# An antibody Fv against a chagasin domain protein

The target was a proteinase inhibitor I42 chagasin domain-containing protein from the Bacteroidota/Chlorobiota group, possibly just one domain of it.

Target sequence: MKIPTTLLFVFFGLYLFQSCDSQKTVIKNVPSDKLNNTYTIGMNDTLTIELKSNPTTGYVWSIDNKIKPKVIQELNHEFVKNNKTTDMVGAGGFDYWKFLPLKTGEVYLHFIYMREDGKINKEKYYKVAVE

Starting antibody: VH: EVQLVESGGGLVQPGGSLRLSCATSGFTISKYWMSWVRQAPGKGLVWIGEVHPNSGSTNYTPSLKDQFTISRDNAKNTLYLQMNSLRAEDTAVYYCTRGDGPGKVSPSDAFAYWGQGTLVTVSS VL: DIQMTQSPSSLSASVGDRVTITCRASQDISNALNWYQQKPGKAPKLLIYYANRLQSGVPSRFSGSGSGTDFTFTISSLQPEDIATYYCQQDEYFPTTFGQGTKLEIK

Folding the sequences together gives this model.
Amino acid sequence: MKIPTTLLFVFFGLYLFQSCDSQKTVIKNVPSDKLNNTYTIGMNDTLTIELKSNPTTGYVWSIDNKIKPKVIQELNHEFVKNNKTTDMVGAGGFDYWKFLPLKTGEVYLHFIYMREDGKINKEKYYKVAVE
Amino acid sequence: EVQLVESGGGLVQPGGSLRLSCATSGFTISKYWMSWVRQAPGKGLVWIGEVHPNSGSTNYTPSLKDQFTISRDNAKNTLYLQMNSLRAEDTAVYYCTRGDGPGKVSPSDAFAYWGQGTLVTVSS
Amino acid sequence: DIQMTQSPSSLSASVGDRVTITCRASQDISNALNWYQQKPGKAPKLLIYYANRLQSGVPSRFSGSGSGTDFTFTISSLQPEDIATYYCQQDEYFPTTFGQGTKLEIK
């Protein structure tokens, strides 16, 4: 309760790190030269995004942003292995993300192909317009 | 059982810095959105920012982004809040919260799990 | 930023009363509205998410309704343990924002 006459002010280094990517997970506007594709769908359509994938390599696709406003909703996501096991061990396939439109508007999707140790192999940016 | 325990609060002089910790258990921290929320005495709740489950990218309430830095240590299941250039209006209880898992667009982007908070007092 | 305005700022009610609290968003937020209860000295507790969905373990006397800009939180029969401050939160637009709170007291 009483403040002592000697205040010991512990100064701990101010510059330990500067978080450089503070707004990365909120995508408001992606320049057209960075977009991998643009999808335009109606309110009665389902959107499917196909991504080449090989989970045996340790890399996994994920969406790296929140979808706001909630223009689309993830309906499901599945990995489909290539048919016919003609290749060597660990043949790849495709990840399919399906989205259901919720309202008209535009949003961006940022997919990353990343290992658990944080190593990023690929990134994809999409614009989705619901009309 | 999911638990979140904040620590590192205390008395600090204006202009000072402080790092808060949020020790978590019962889940893998890198699989969930994690946030910091503060509440000044007798006031409402203010969301500070979040960290992405996979990449560790961060977002902040725009008015706070130059003052606060969120980070995490996945090996320790611990979330951090670095606070700089503190002022009297930064006096608050600071909560960590857990949101949803990775990659979900969910109707329930709500904070179901909260720590008990740690008090930061910025005063001469 | 989306402004969330709760009404009333405070109220008193008797045990057994029906209690209604409203939350208004400064723009359309669809159904992305959550309700929290905060008892004195405690962390907030999620009660209702996505406007009208009851969180697991929350008593059925609590409910939510509304969409767009106008939302309502209801306690059908007030209990003594419901003394708390109640907050709404929008999560449609970045950054997520809270209402200023409604303090509920027992007469």

The site centered on a lysine-rich loop running from Asp64 to Lys70, with Lys24 to Val26, Lys103 and Met114 nearby. Antibody residues carry H: or L: for the heavy or light chain and are numbered sequentially along each; target residues have no prefix.

Every structure and every verdict on binding here was computed, not measured. A script chose the edits, always applying them to the working design, the best so far.

## Variant 1

We began with H:asparagine 54 to leucine, H:serine 57 to histidine, H:lysine 104 to arginine and L:aspartate 91 to glutamate. Predicted affinity rose, and this became the working design.

The pose shifted. In CDR-H2, H:Leu54 kept the contact with Met114 and added Glu116, while H:His57 stayed against Lys24 and gained a hydrogen bond to Asp64. In CDR-L3, the longer acid moved its salt bridge from Lys68 to Lys70. H:Arg104 only grazed Glu74. Longer side chains may have suited the site, but no edit could be credited alone.

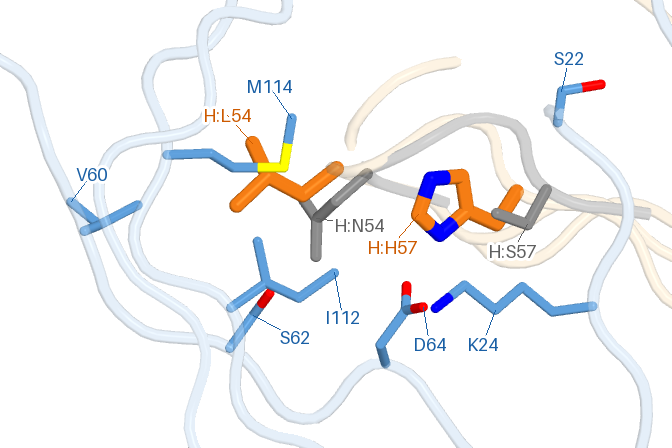
H:Ser57 to histidine and H:Asn54 to leucine near Lys24, Asp64 and Met114, with old side chains gray, new ones orange and target residues blue. Dashes in these pictures mark polar contacts in a single prediction; the description keeps to bonds found in a majority of the models.

## Variant 2

Next came H:glycine 56 to serine, H:serine 106 to threonine, L:glutamate 91 to phenylalanine and L:tyrosine 93 to isoleucine. Together they were expected to hurt badly.

The model could not place the antibody reliably. L:Glu91 had paired with Lys70, and L:Tyr93 had rested on Pro69. Phenylalanine cannot form a salt bridge, which offered one plausible explanation.

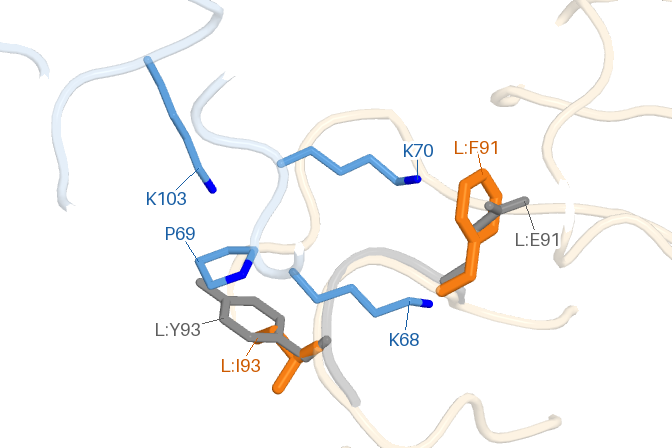
L:Glu91 to phenylalanine and L:Tyr93 to isoleucine, overlaid on the earlier pose beside Lys68, Pro69 and Lys70.

## Variant 3

With H:valine 105 to leucine and H:aspartate 109 to asparagine, both in CDR-H3, predicted affinity fell sharply.

No dependable pose emerged. H:Val105 had lain against Glu74, and H:Asp109 had formed salt bridges with Lys66 and Lys68. Asparagine keeps roughly the shape of aspartate without its charge, so lost attraction was a reasonable suspect.

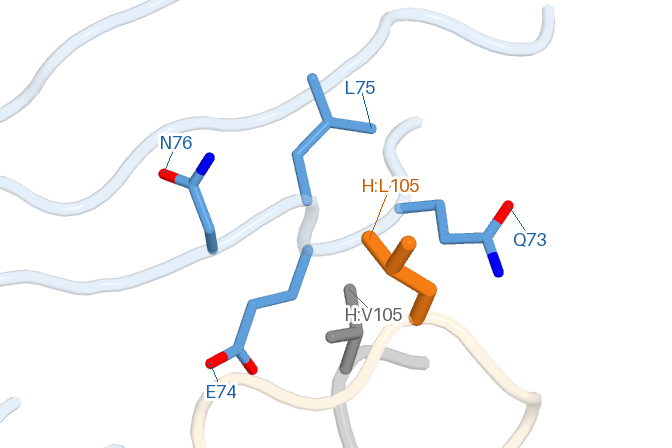
H:Val105 to leucine near Gln73, Glu74 and Leu75.

## Variant 4

This variant combined H:serine 106 to threonine, H:serine 108 to arginine, H:aspartate 109 to tyrosine and L:glutamate 92 to tryptophan. It was far less likely to bind, by the model.

Its placement was uncertain. The edits removed the acids facing Lys66, Lys68 and Lys103 and put a positive charge where serine had brushed Lys66, probably a poor match for so basic a surface.

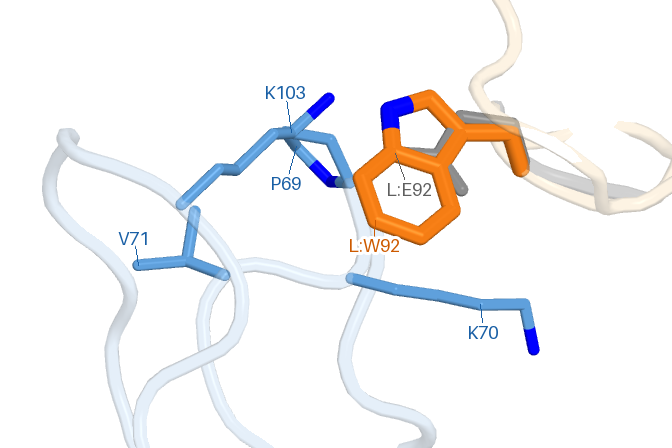
L:Glu92 to tryptophan, overlaid on the earlier pose near Pro69, Lys70 and Lys103.

## Variant 5

Changing H:histidine 52 to glutamine, H:serine 55 to methionine, H:asparagine 59 to glycine and H:aspartate 109 to threonine was predicted to impair binding severely.

Again the pose was unresolved. The original CDR-H2 residues had hydrogen-bonded to the Ile63 backbone, Asp64 and the Thr25 backbone, respectively. With those disturbed and the CDR-H3 acid gone, the blame could not be divided.

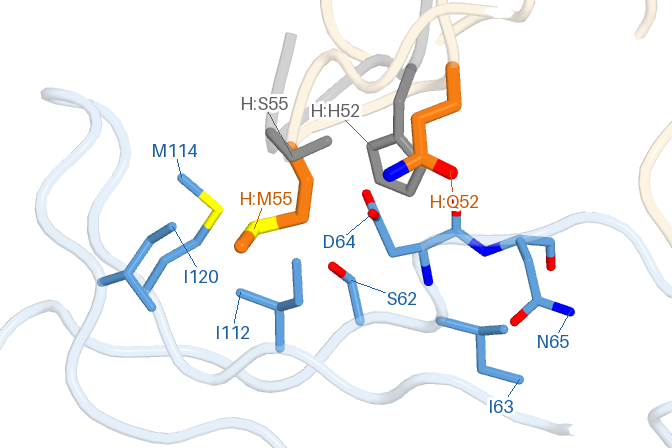
H:His52 to glutamine and H:Ser55 to methionine, overlaid on the earlier pose near Ile63, Asp64 and Met114.

## Variant 6

H:isoleucine 29 to leucine, in CDR-H1, came with H:glycine 101 to serine, in CDR-H3. The pair was expected to help and entered the working design.

Neither position touched the target consistently, before or after. However, H:Ser30 gained a hydrogen bond to Glu116, and H:Trp33 settled against Asp64 and Asn65. The effect may have been indirect, through loop shape.

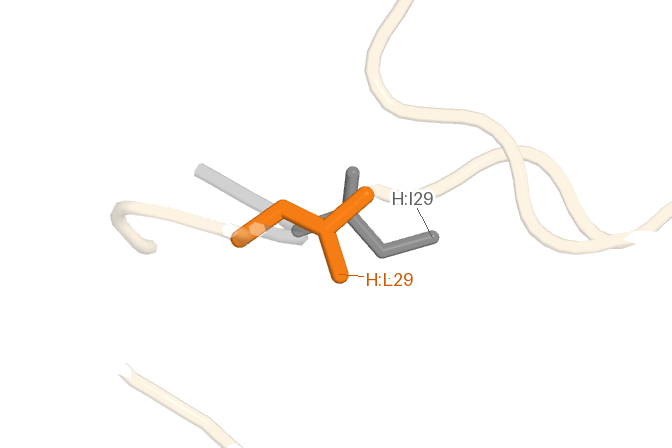
H:Ile29 to leucine, with no target residue close enough to be drawn.

## Variant 7

Here the edits were H:serine 30 to arginine, H:serine 55 to lysine, H:serine 108 to glutamine and L:glutamate 92 to aspartate. Predicted affinity dropped steeply.

In a shifted pose, H:Arg30 bonded to the backbone of Glu116, H:Gln108 reached Lys70, and L:Asp92 kept the glutamate's contacts. H:Lys55, though, lost the serine's hydrogen bond to Asp64 and its contact with Met114, and neighboring residues let go of Ile63 and Glu116. Perhaps lysine was too long for that spot.

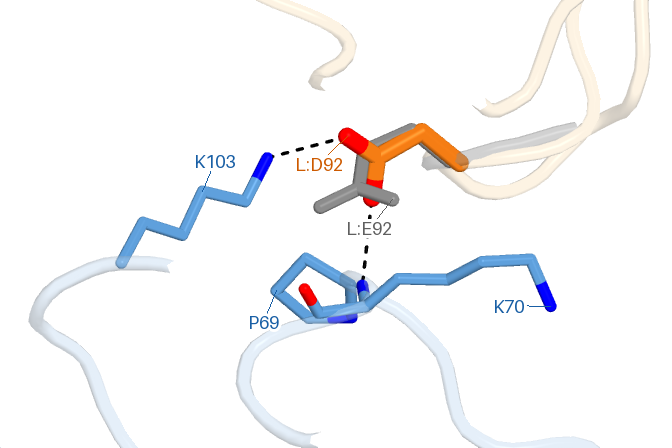
L:Glu92 to aspartate near Pro69, Lys70 and Lys103, with the old binder overlaid on the new pose.

## Variant 8

The model judged H:glutamate 50 to alanine with H:histidine 57 to threonine much less likely to bind.

It found no convincing arrangement. H:Glu50 had formed a salt bridge with Lys66, and H:His57 a hydrogen bond to Asp64. Alanine has no charge and threonine has less reach, so either loss could have mattered.

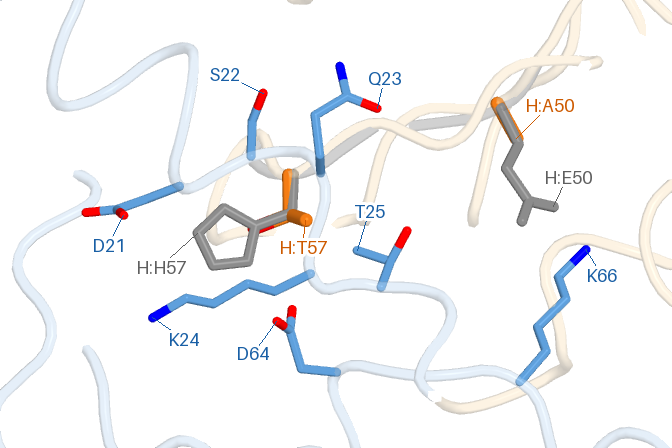
H:His57 to threonine and H:Glu50 to alanine, overlaid on the earlier pose near Thr25, Asp64 and Lys66.

## Variant 9

H:proline 107 to glutamate and H:aspartate 109 to valine were predicted to impair binding greatly.

Valine made no lasting contact where aspartate had bridged Lys66 and Lys68. The new glutamate, like the proline, only skimmed Lys66, and also brushed Gln73 and Glu74. An acid elsewhere in the loop apparently could not substitute.

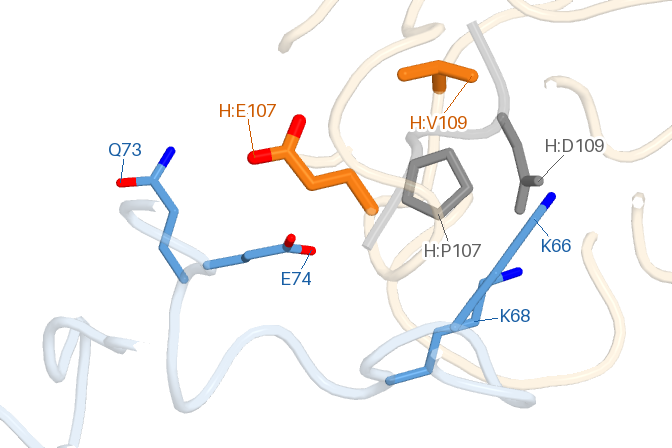
H:Pro107 to glutamate and H:Asp109 to valine near Lys66, Lys68 and Glu74.

## Variant 10

For H:serine 106 to aspartate with H:aspartate 109 to glycine, predicted affinity fell a long way.

The serine had lightly touched Ile67 and Glu74, but neither new residue engaged the target. The salt bridges to Lys66 and Lys68 vanished, and H:Trp33 left Asp64 and Asn65. The charge's position seemed to matter, since the net charge was unchanged.

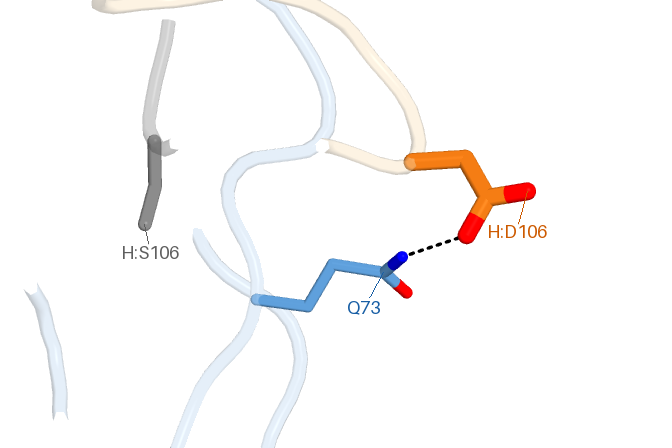
H:Ser106 to aspartate near Gln73, with the old binder overlaid on the new pose.

## Variant 11

H:leucine 54 to phenylalanine, paired with H:aspartate 109 to asparagine, was expected to hurt considerably.

No trustworthy pose resulted. The ring might have crowded Met114 and Glu116, where leucine had sat, but the neutralized acid, shared with variant 3, could equally explain the loss.

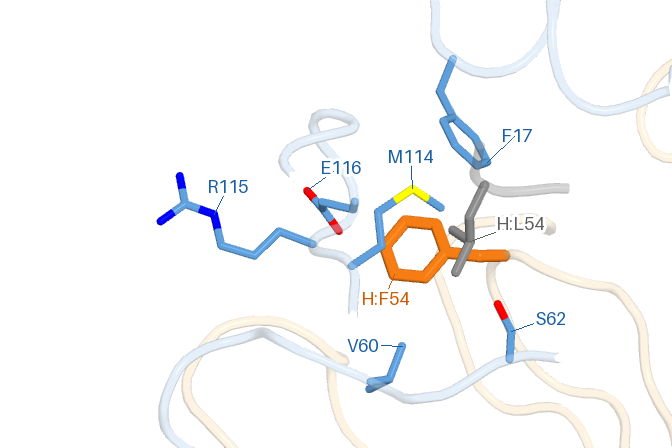
H:Leu54 to phenylalanine near Val60, Met114 and Glu116.

## Variant 12

Within CDR-H2, H:glycine 56 to tyrosine and H:asparagine 59 to glycine were predicted to improve binding. Both joined the working design.

Position 56 stayed off the target. H:Asn59 had touched Thr25 and Val26, and glycine now bonded to Thr25 through its backbone. H:Thr58 gained backbone-to-backbone hydrogen bonds with Lys24 and Thr25, and H:Glu50 also bonded to Thr25. Removing the side chain may have let the backbones meet, although that edit had not rescued variant 5.

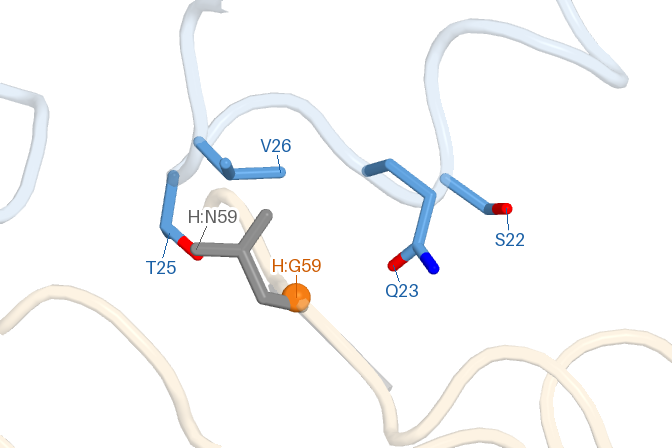
H:Asn59 to glycine near Ser22, Gln23, Thr25 and Val26.

## Variant 13

H:leucine 54 to arginine, H:threonine 58 to leucine, H:glycine 59 to phenylalanine and L:alanine 32 to arginine made binding far less likely, by the model.

The complex could not be modelled with confidence. Bulk at H:58 and H:59 may have blocked the backbone pairing, leucine could not keep threonine's bond to Ser22, and L:Arg32 put positive charge where alanine had touched Lys70.

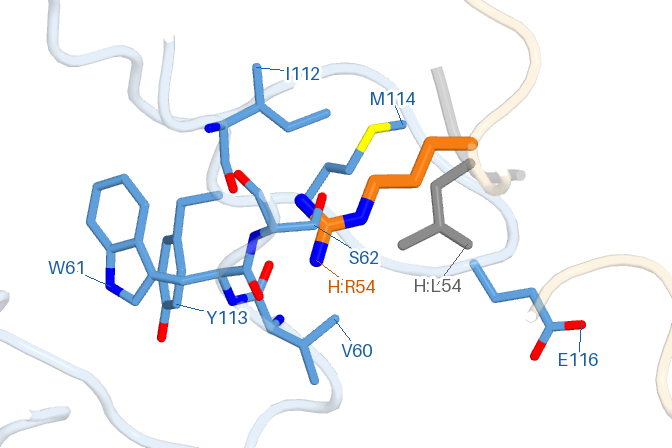
H:Leu54 to arginine, overlaid on the earlier pose near Val60, Met114 and Glu116.

## Variant 14

H:leucine 54 to valine with L:tyrosine 93 to phenylalanine left predicted affinity about level, so the working design stood.

Valine still touched Met114, and phenylalanine still lay on Pro69. Contacts with Glu116, from both H:54 and H:Ser30, disappeared, suggesting that they and the tyrosine hydroxyl contributed little.

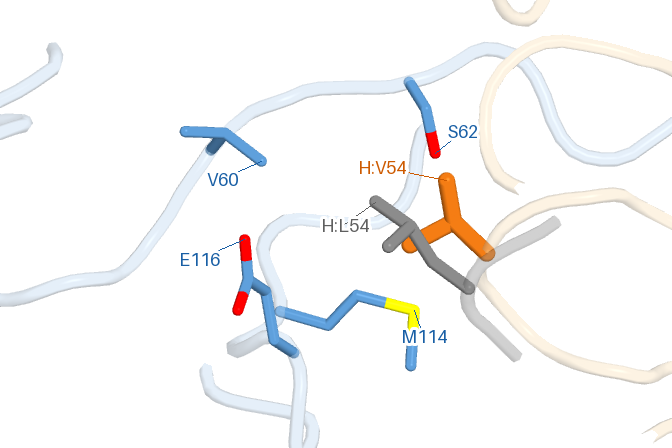
H:Leu54 to valine near Val60, Met114 and Glu116.

## Variant 15

H:histidine 57 to serine, H:glycine 59 to asparagine, H:valine 105 to isoleucine and L:tyrosine 93 to glycine were expected to hurt heavily.

H:Ser57 lost the hydrogen bond to Asp64. H:Asn59 bonded to Thr25, but the backbone pairing of H:Thr58 disappeared, consistent with a side chain getting in the way. L:Gly93 gave up Pro69 for a backbone bond to Lys68, and H:Ile105 added Trp97, evidently without compensating.

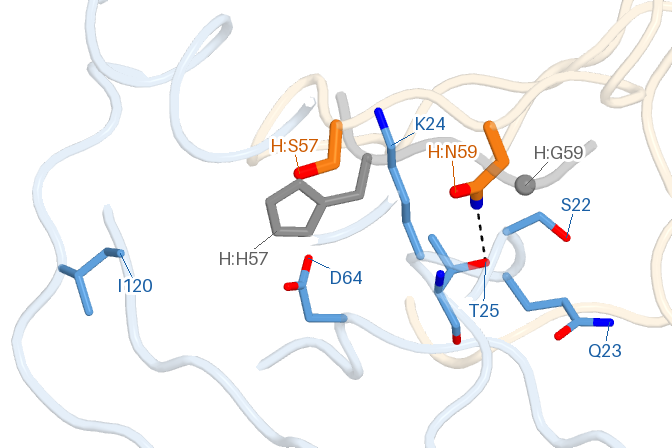
H:His57 to serine and H:Gly59 to asparagine near Lys24, Thr25 and Asp64.

## What the target wants

The best design was variant 12, which also carried the edits of variants 1 and 6. Its modelled interface was confident, and its predicted affinity far exceeded the start's.

Final sequence: VH: EVQLVESGGGLVQPGGSLRLSCATSGFTLSKYWMSWVRQAPGKGLVWIGEVHPLSYHTGYTPSLKDQFTISRDNAKNTLYLQMNSLRAEDTAVYYCTRGDSPGRVSPSDAFAYWGQGTLVTVSS VL: DIQMTQSPSSLSASVGDRVTITCRASQDISNALNWYQQKPGKAPKLLIYYANRLQSGVPSRFSGSGSGTDFTFTISSLQPEDIATYYCQQEEYFPTTFGQGTKLEIK

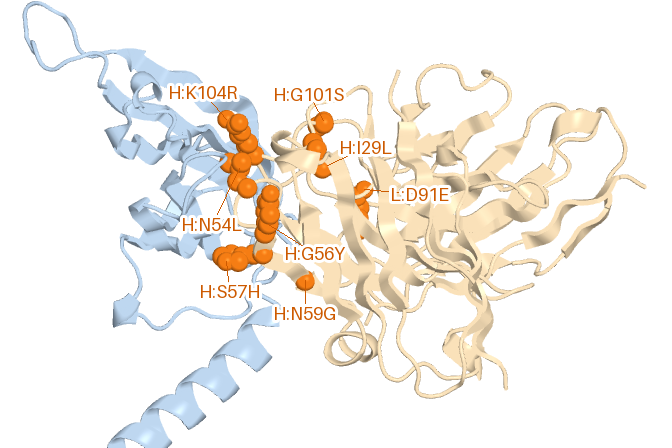
The final complex, with the target pale blue, the binder pale orange and side chains that differ from the start as orange spheres.

Above all, the predictions favored acids facing the lysines: H:Asp109 for Lys66 and Lys68, H:Glu50 for Lys66, L:Glu91 for Lys70 and L:Glu92 for Lys103. Every variant that removed one fared far worse, though always alongside other edits.

Around Ile63 and Asp64, they favored the hydrogen-bonding H:His52, H:Ser55 and H:His57, with H:Trp33 packed alongside. Beside Lys24 and Thr25, they favored H:Thr58 and a glycine at H:59, which appeared to leave room for backbone pairing. Leucine or valine suited H:54 against Met114, and an aromatic ring suited L:93 against Pro69.

The predictions argued against neutralizing or relocating the acids, adding positive charge near the lysines, and placing bulky side chains at H:55 or H:59.